The target is a DUF6922 domain-containing protein from Flavobacteriaceae: MKKTVNILEKIPNYVFWDLDVTKLNIHKDSDVIISRILMFSDFSNYSDNILFLESLYTEETIKRVIIASTERISDEICSLTSKRYNTPIKSKFNKYVYL

The starting binder is an antibody Fv: VH: EVQLQESGPSLVKPSQTLSLTCSVTGDSSSSYEVSWIRKFPGNKLEYMGYIYPGGLTDYHPSLKSRISITRDTSKNQHYLQLSSVTTEDTATYYCANGDDDYWGEGTLVTVSA VL: DIVLTQSPATLSVTPGDSVSLSCRASQSIDKALHWYQQKSHESPRLLIKYASERVSGIPSRFSGSGSGTDFTLSINSVETEDFGMYFCQQDYSDPDTFGGGTKLEIK

Structure prediction before any mutation:
Amino acid sequence: MKKTVNILEKIPNYVFWDLDVTKLNIHKDSDVIISRILMFSDFSNYSDNILFLESLYTEETIKRVIIASTERISDEICSLTSKRYNTPIKSKFNKYVYL
Amino acid sequence: EVQLQESGPSLVKPSQTLSLTCSVTGDSSSSYEVSWIRKFPGNKLEYMGYIYPGGLTDYHPSLKSRISITRDTSKNQHYLQLSSVTTEDTATYYCANGDDDYWGEGTLVTVSA
Amino acid sequence: DIVLTQSPATLSVTPGDSVSLSCRASQSIDKALHWYQQKSHESPRLLIKYASERVSGIPSRFSGSGSGTDFTLSINSVETEDFGMYFCQQDYSDPDTFGGGTKLEIK
């Protein structure tokens, strides 16, 4: 059974402040891992963060998760990801706006 | 449902590179990732390494200098290479899916002069 | 590395007996302990994940318990098909490790 790669080598522990990172499973918890890393992303770290996610997950998985996510992922990150994957992504703050 | 099958030479000489192929069939979402595990004589199991769906590899620290796990997603095949083998690398080699629910049948590789 | 110590090395039993197999971790691994069965000439089969979660299709006579360092696999009323090797495995900390195994054999 495949467990968490050492996420904390790449991602600060405050991203998962309310979770026990040692219990996260790359397959079972992909939704929370992807959503949370993107929620804490900004211009300065997005490139590193999305490349790390792409090292673990397929583009299709990342797209599915960000599209369905109810986490407060910024419009900036949704827009960057929409452009990166050429896929419309709704704003998490206005459900009728695609970014 | 996933099926995995290991293939490759059953006899390898010391100092050579052991090369194995894992062919994956069934659910296509599982074809991007496998674990490699080996079972030594005497029933000792060792986790060798893993390739994530995105392509990142994670290797057992004792093998890092000698191991390579790669894949060809268009063929649904994964490849294990272990360089500089010794008789201590004699084992049955398995590939398994990402959740380790499905294992291949295993292939015995003997390292002998 | 986290060492998993399985005991006993061999259990000789008669079909119908109930047995417990022990796995002890060298440090706490919470519930990140998994149990595999391997019969002769077969590949390993996952029985129990996360100490106590039985995998779909595994007979209810198999159950797991424990957390931290001490874990048990129980087989209620052993059947002839149950004889073989049993391994515990942890994925709490890299590298993933396996126990040395317990052989369940007919008396």

Binder residues carry H: (heavy chain) or L: (light chain), and unprefixed residues belong to the target. Numbering is sequential along each chain. All structures and binding outcomes here are computed, not measured.

The site spans the target's lysine-rich N-terminus (M1 to N6), loop residues from D20 to H27, and a helix end (E54 to L56) leading into Y57 and T58. In the starting model, CDR-H2 lies against I26, S55 and L56, CDR-H1 reaches H27 and T58, and the light chain meets M1 and K3. Each candidate applies swaps to the working design, the best so far.

## Candidate 1: L:50 and L:89

The swaps are Y to W at position L:50 and Q to L at position L:89. L:Y50 rests against M1 and hydrogen-bonds to N25, while L:Q89 only grazes M1. This variant is predicted to be about as effective a binder as the starting design, which stays in place.

L:W50 lies against N25, and L:L89 has no consistent contact. The tyrosine's hydrogen bond seems dispensable, at least with another aromatic ring there.

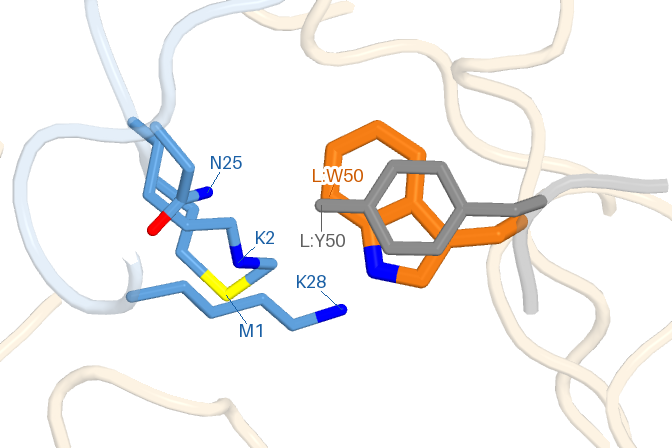
Y to W at position L:50, with the old side chain gray, the new one orange, and target M1, K2, N25 and K28 blue. Only one of the repeated predictions is pictured each time, with dashes for its possible hydrogen bonds; the description keeps to bonds found in a majority of the models.

## Candidate 2: L:94

D to Y at position L:94 replaces an aspartate that forms a salt bridge with K3. Predicted affinity stays about the same, and the swap is not kept.

L:Y94 sits against N6, and the neighboring bridge from L:D96 to K3 also disappears. The new packing may offset the lost charge pairs, or those pairs may contribute little.

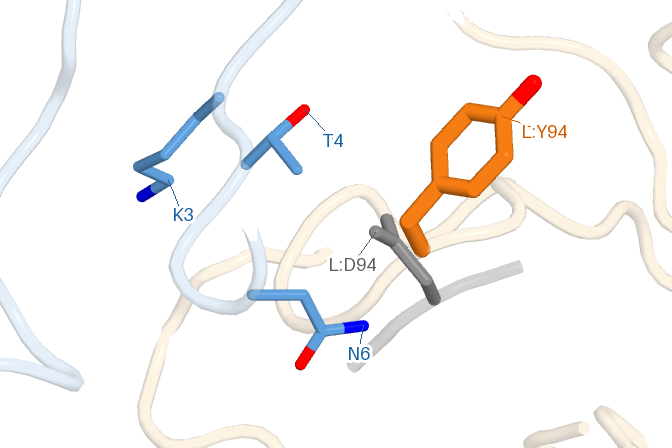
D to Y at position L:94, with target K3, T4 and N6.

## Candidate 3: H:52 and L:50

Y to R at position H:52 comes with Y to S at position L:50. H:Y52 nestles against I26 and L56, and L:Y50 contacts M1 and N25. The computed call is far worse, so both tyrosines stay.

The variant cannot be placed reliably on the target. Arginine plausibly suits a hydrophobic patch poorly, but either swap could be responsible.

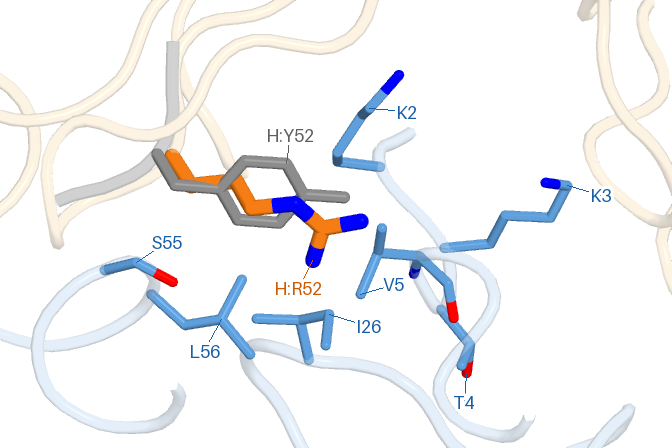
Y to R at position H:52, overlaid on the earlier pose, with target residues including I26, S55 and L56.

## Candidate 4: H:52

Y to T at position H:52 changes only the residue lying against I26 and L56. This variant is dropped, as it is predicted to bind far worse.

No dependable binding arrangement emerges, and here one swap accounts for the loss. Threonine is probably too short to cover the two hydrophobic side chains that the ring spans.

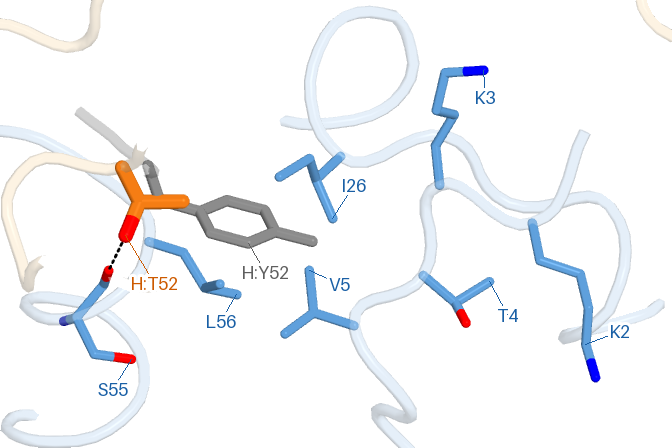
Y to T at position H:52, with target residues including V5, I26 and L56.

## Candidate 5: H:55 and L:92

The swaps are G to D at position H:55 and Y to L at position L:92. H:G55 shares a backbone hydrogen bond with S55, and L:Y92 leans on T22. Together the changes decrease predicted affinity and are discarded.

The modelled complex is too uncertain to read contacts from. Glycine may allow a loop shape that aspartate disfavors, though losing the light-chain ring could also matter.

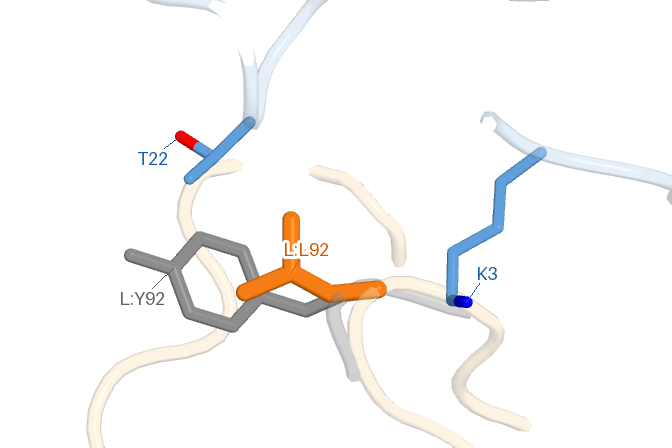
Y to L at position L:92, overlaid on the earlier pose, with target K3 and T22.

## Candidate 6: H:32 and H:58

Y to L at position H:32 accompanies D to E at position H:58. H:Y32 rests on T58, and H:D58 forms a salt bridge with K2. The variant is a stronger predicted binder and becomes the working design.

H:L32 only brushes T58, and H:E58 lies against V5 instead of pairing with K2. H:E33 keeps its hydrogen bond to H27 but loses its packing there, and L:Y92 leaves T22. These changes, mostly losses, do not explain the gain, and neither swap can be credited alone.

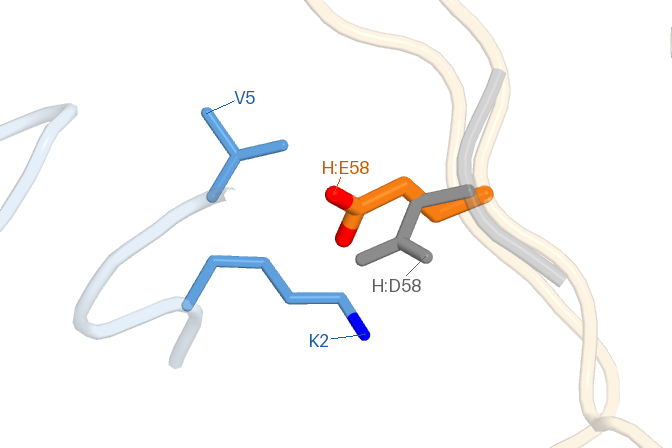
D to E at position H:58, with target K2 and V5.

## Candidate 7: H:56

L to E at position H:56 alters a residue that presses against target S55 and L56 and shares a backbone hydrogen bond with S55. Predicted affinity goes down sharply, so the leucine stays.

The variant finds no convincing position on the target. A carboxylate here probably gives up water without gaining a charged partner, while the leucine's packing is lost.

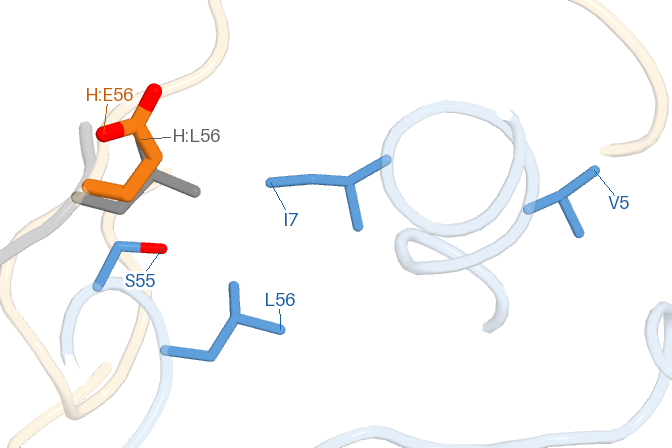
L to E at position H:56, with target V5, I7, S55 and L56.

## Candidate 8: H:52 and H:100

Y to R at position H:52 is paired with D to G at position H:100. The tyrosine covers I26 and L56, while the aspartate hardly reaches M1. The call on predicted binding is far worse, and neither swap is kept.

There is no trustworthy model of the new contacts. Given candidate 4, losing H:Y52 is the likelier cause, although the glycine's effect is not isolated.

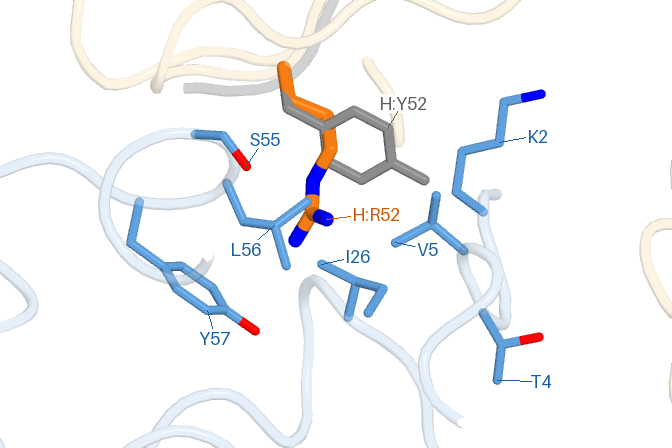
Y to R at position H:52, overlaid on the earlier pose, with target residues including I26, L56 and Y57.

## Candidate 9: H:33

E to D at position H:33 shortens the side chain that hydrogen-bonds to H27. This one is a keeper: it is predicted to bind better and joins the working design.

H:D33 retains the bond, perhaps holding it with less flexibility to surrender on binding. Elsewhere, L:Y92 regains T22, while L:D30 loses a salt bridge with K23 and sits near the like-charged D20. With such mixed changes, the reason remains tentative.

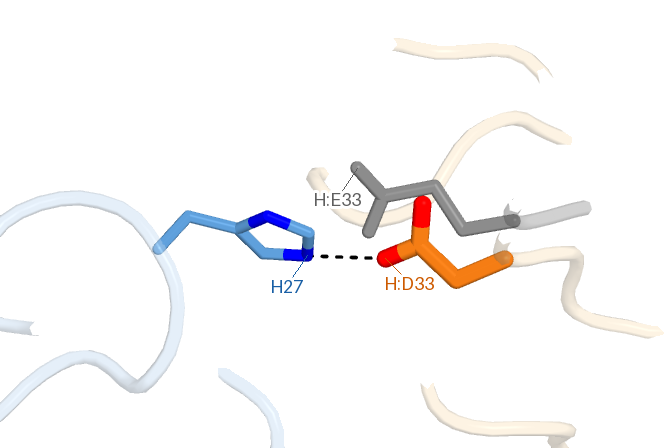
E to D at position H:33, with target H27.

## Candidate 10: L:50 and L:94

The swaps are Y to V at position L:50 and D to Y at position L:94. By now L:Y50 only skims K2 and N25, and L:D94 just reaches N6. The pair decreases predicted affinity and is set aside.

L:V50 makes no lasting contact, and L:Y94 again rests on N6. Because the L:94 swap is neutral in candidate 2, suspicion falls on losing the ring at L:50, though the background differs.

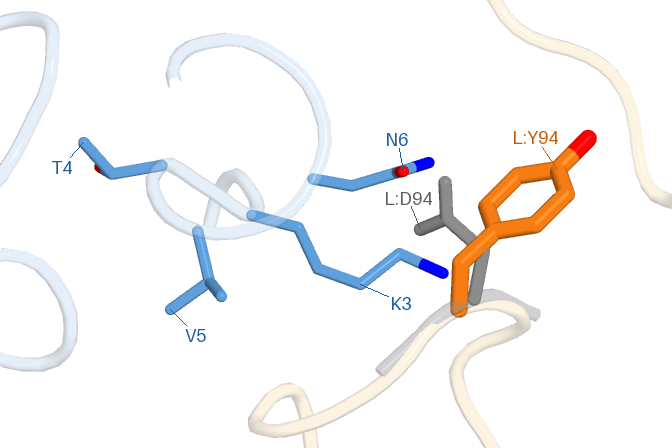
D to Y at position L:94, with target K3, T4, V5 and N6.

## Candidate 11: H:54 and H:100

G to A at position H:54 comes with D to V at position H:100. H:G54 makes a backbone hydrogen bond with target L56, and H:D100 lies against M1. The variant is a far weaker predicted binder, so the working design is unchanged.

H:A54 keeps the bond and touches S55, L56 and Y57, while H:V100 loses M1. New contacts link H:E58 to N6, H:D99 to K28 and L:D30 to T22. However, the hydrogen bonds from H:D33 to H27 and from H:L56 to S55 vanish. The added methyl may shift the binder away from these bonds, although the valine could contribute too. New contacts need not mean a better fit.

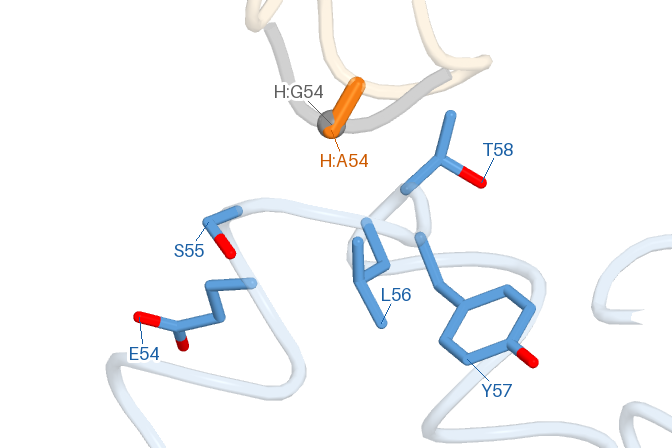
G to A at position H:54, with target E54 through T58.

## Candidate 12: H:52 and H:99

Y to W at position H:52 is combined with D to N at position H:99. H:Y52 sits on I26 and L56, and H:D99 lightly touches M1, N25 and H27. Predicted affinity falls steeply, and both swaps are discarded.

The complex has no reliable geometry. Tryptophan may be too bulky here despite being aromatic, but removing the charge at H:99 is another possible cause.

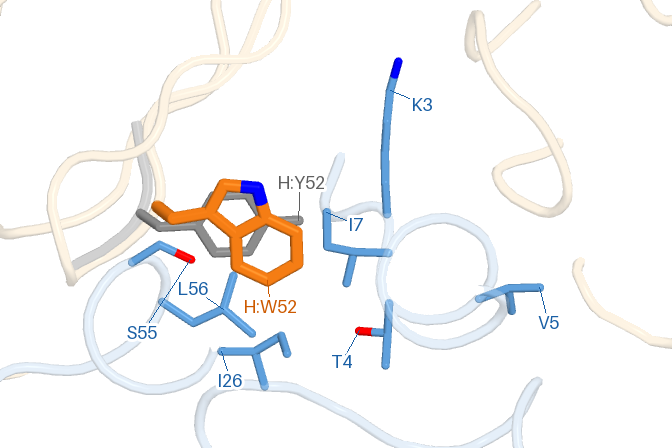
Y to W at position H:52, with target residues including K3, I26 and L56.

## Candidate 13: H:35 and H:100

The swaps are S to Y at position H:35 and D to E at position H:100. H:S35 has no regular contact with the target, and H:D100 rests against M1. The computed call is better, and both enter the working design.

H:Y35 now lies against K3, which also gains a salt bridge with H:E58, while H:E100 has no stable contact. Aromatic rings along a lysine's hydrocarbon stem and an acid at its tip suit both parts of that side chain. This plausibly explains the gain, though the swaps are not tested separately.

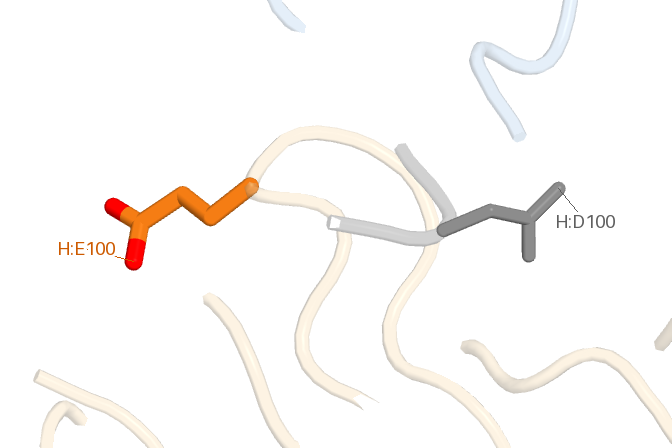
D to E at position H:100, with the old binder overlaid on the new pose and no target residue near enough to draw.

## Candidate 14: H:33 and H:52

D to E at position H:33 accompanies Y to T at position H:52. H:D33 hydrogen-bonds to H27, and H:Y52 now touches K3 as well as I26 and L56. The variant is dropped, with far worse predicted binding.

Its placement is too uncertain to interpret. Both new residues are the poorer choice in earlier single-swap comparisons, and the threonine probably does most of the damage.

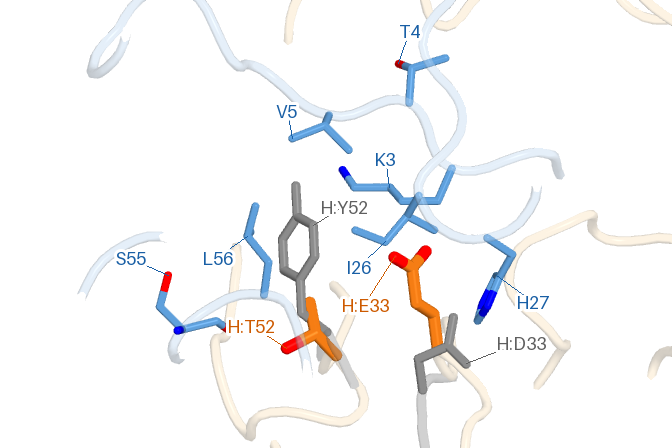
Y to T at position H:52 and D to E at position H:33, overlaid on the earlier pose, with target residues including K3, I26, H27 and L56.

## Candidate 15: H:50 and H:99

Y to P at position H:50 is paired with D to S at position H:99. H:Y50 flanks K3, while H:D99 grazes M1, K2, N25 and H27. The changes greatly decrease predicted affinity and are not kept.

No well-defined complex results. Proline removes a ring beside K3 and may distort the strand leading into the CDR-H2 loop. As in candidate 12, the lost H:99 charge could also matter.

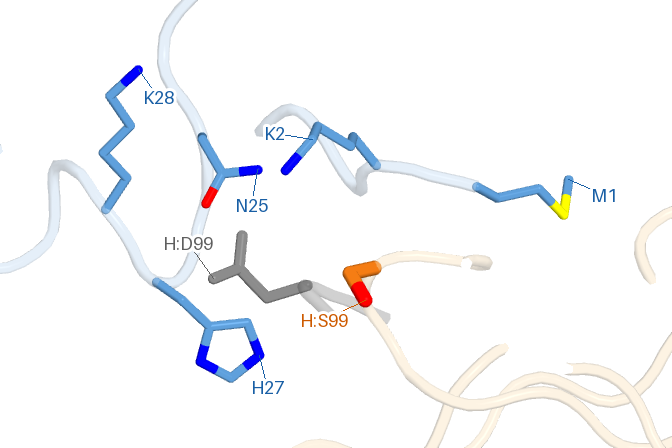
D to S at position H:99, overlaid on the earlier pose, with target M1, K2, N25, H27 and K28.

## The resulting design

The best design overall is candidate 13: VH: EVQLQESGPSLVKPSQTLSLTCSVTGDSSSSLDVYWIRKFPGNKLEYMGYIYPGGLTEYHPSLKSRISITRDTSKNQHYLQLSSVTTEDTATYYCANGDEDYWGEGTLVTVSA VL: DIVLTQSPATLSVTPGDSVSLSCRASQSIDKALHWYQQKSHESPRLLIKYASERVSGIPSRFSGSGSGTDFTLSINSVETEDFGMYFCQQDYSDPDTFGGGTKLEIK

It differs from the start by carrying H:L32, H:D33, H:Y35, H:E58 and H:E100. Its interface is modelled with confidence, and it is predicted to bind far better than the starting design.

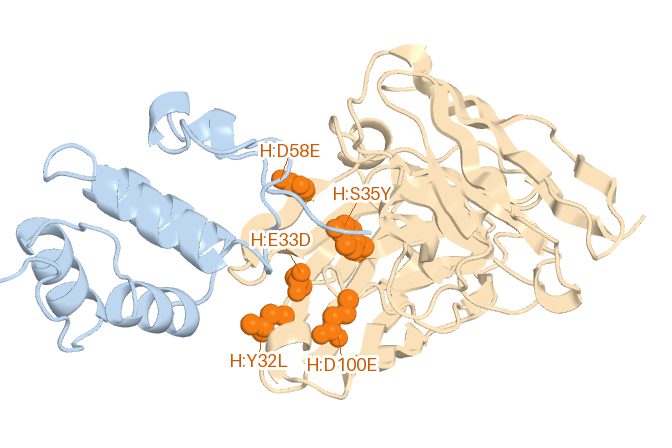
The final complex, with the target pale blue, the binder pale orange, and side chains that differ from the start as orange spheres.

## What this target wants

The predictions favor an interface carried mainly by the heavy chain. The clearest preference is tyrosine at H:52, spanning K3, I26 and L56. Nearby, glycine at H:54 and leucine at H:56 pair with the target's backbone at L56 and S55, and H:P53 rests on I26. At H:33, aspartate is preferred to glutamate for reaching H27. Around K3, the favored design offers tyrosines at H:35 and H:50 and glutamate at H:58. In the light chain, L:Y36 holds M1, an aromatic ring appears useful at L:50, and L:94 seems more tolerant.

The predictions argue most directly against a small residue such as threonine at H:52 and a negative charge at H:56. With less certainty, because the swaps come in pairs, they also discourage arginine or tryptophan at H:52, replacing the glycines at H:54 and H:55, proline at H:50, and removing the acids at H:99 and H:100.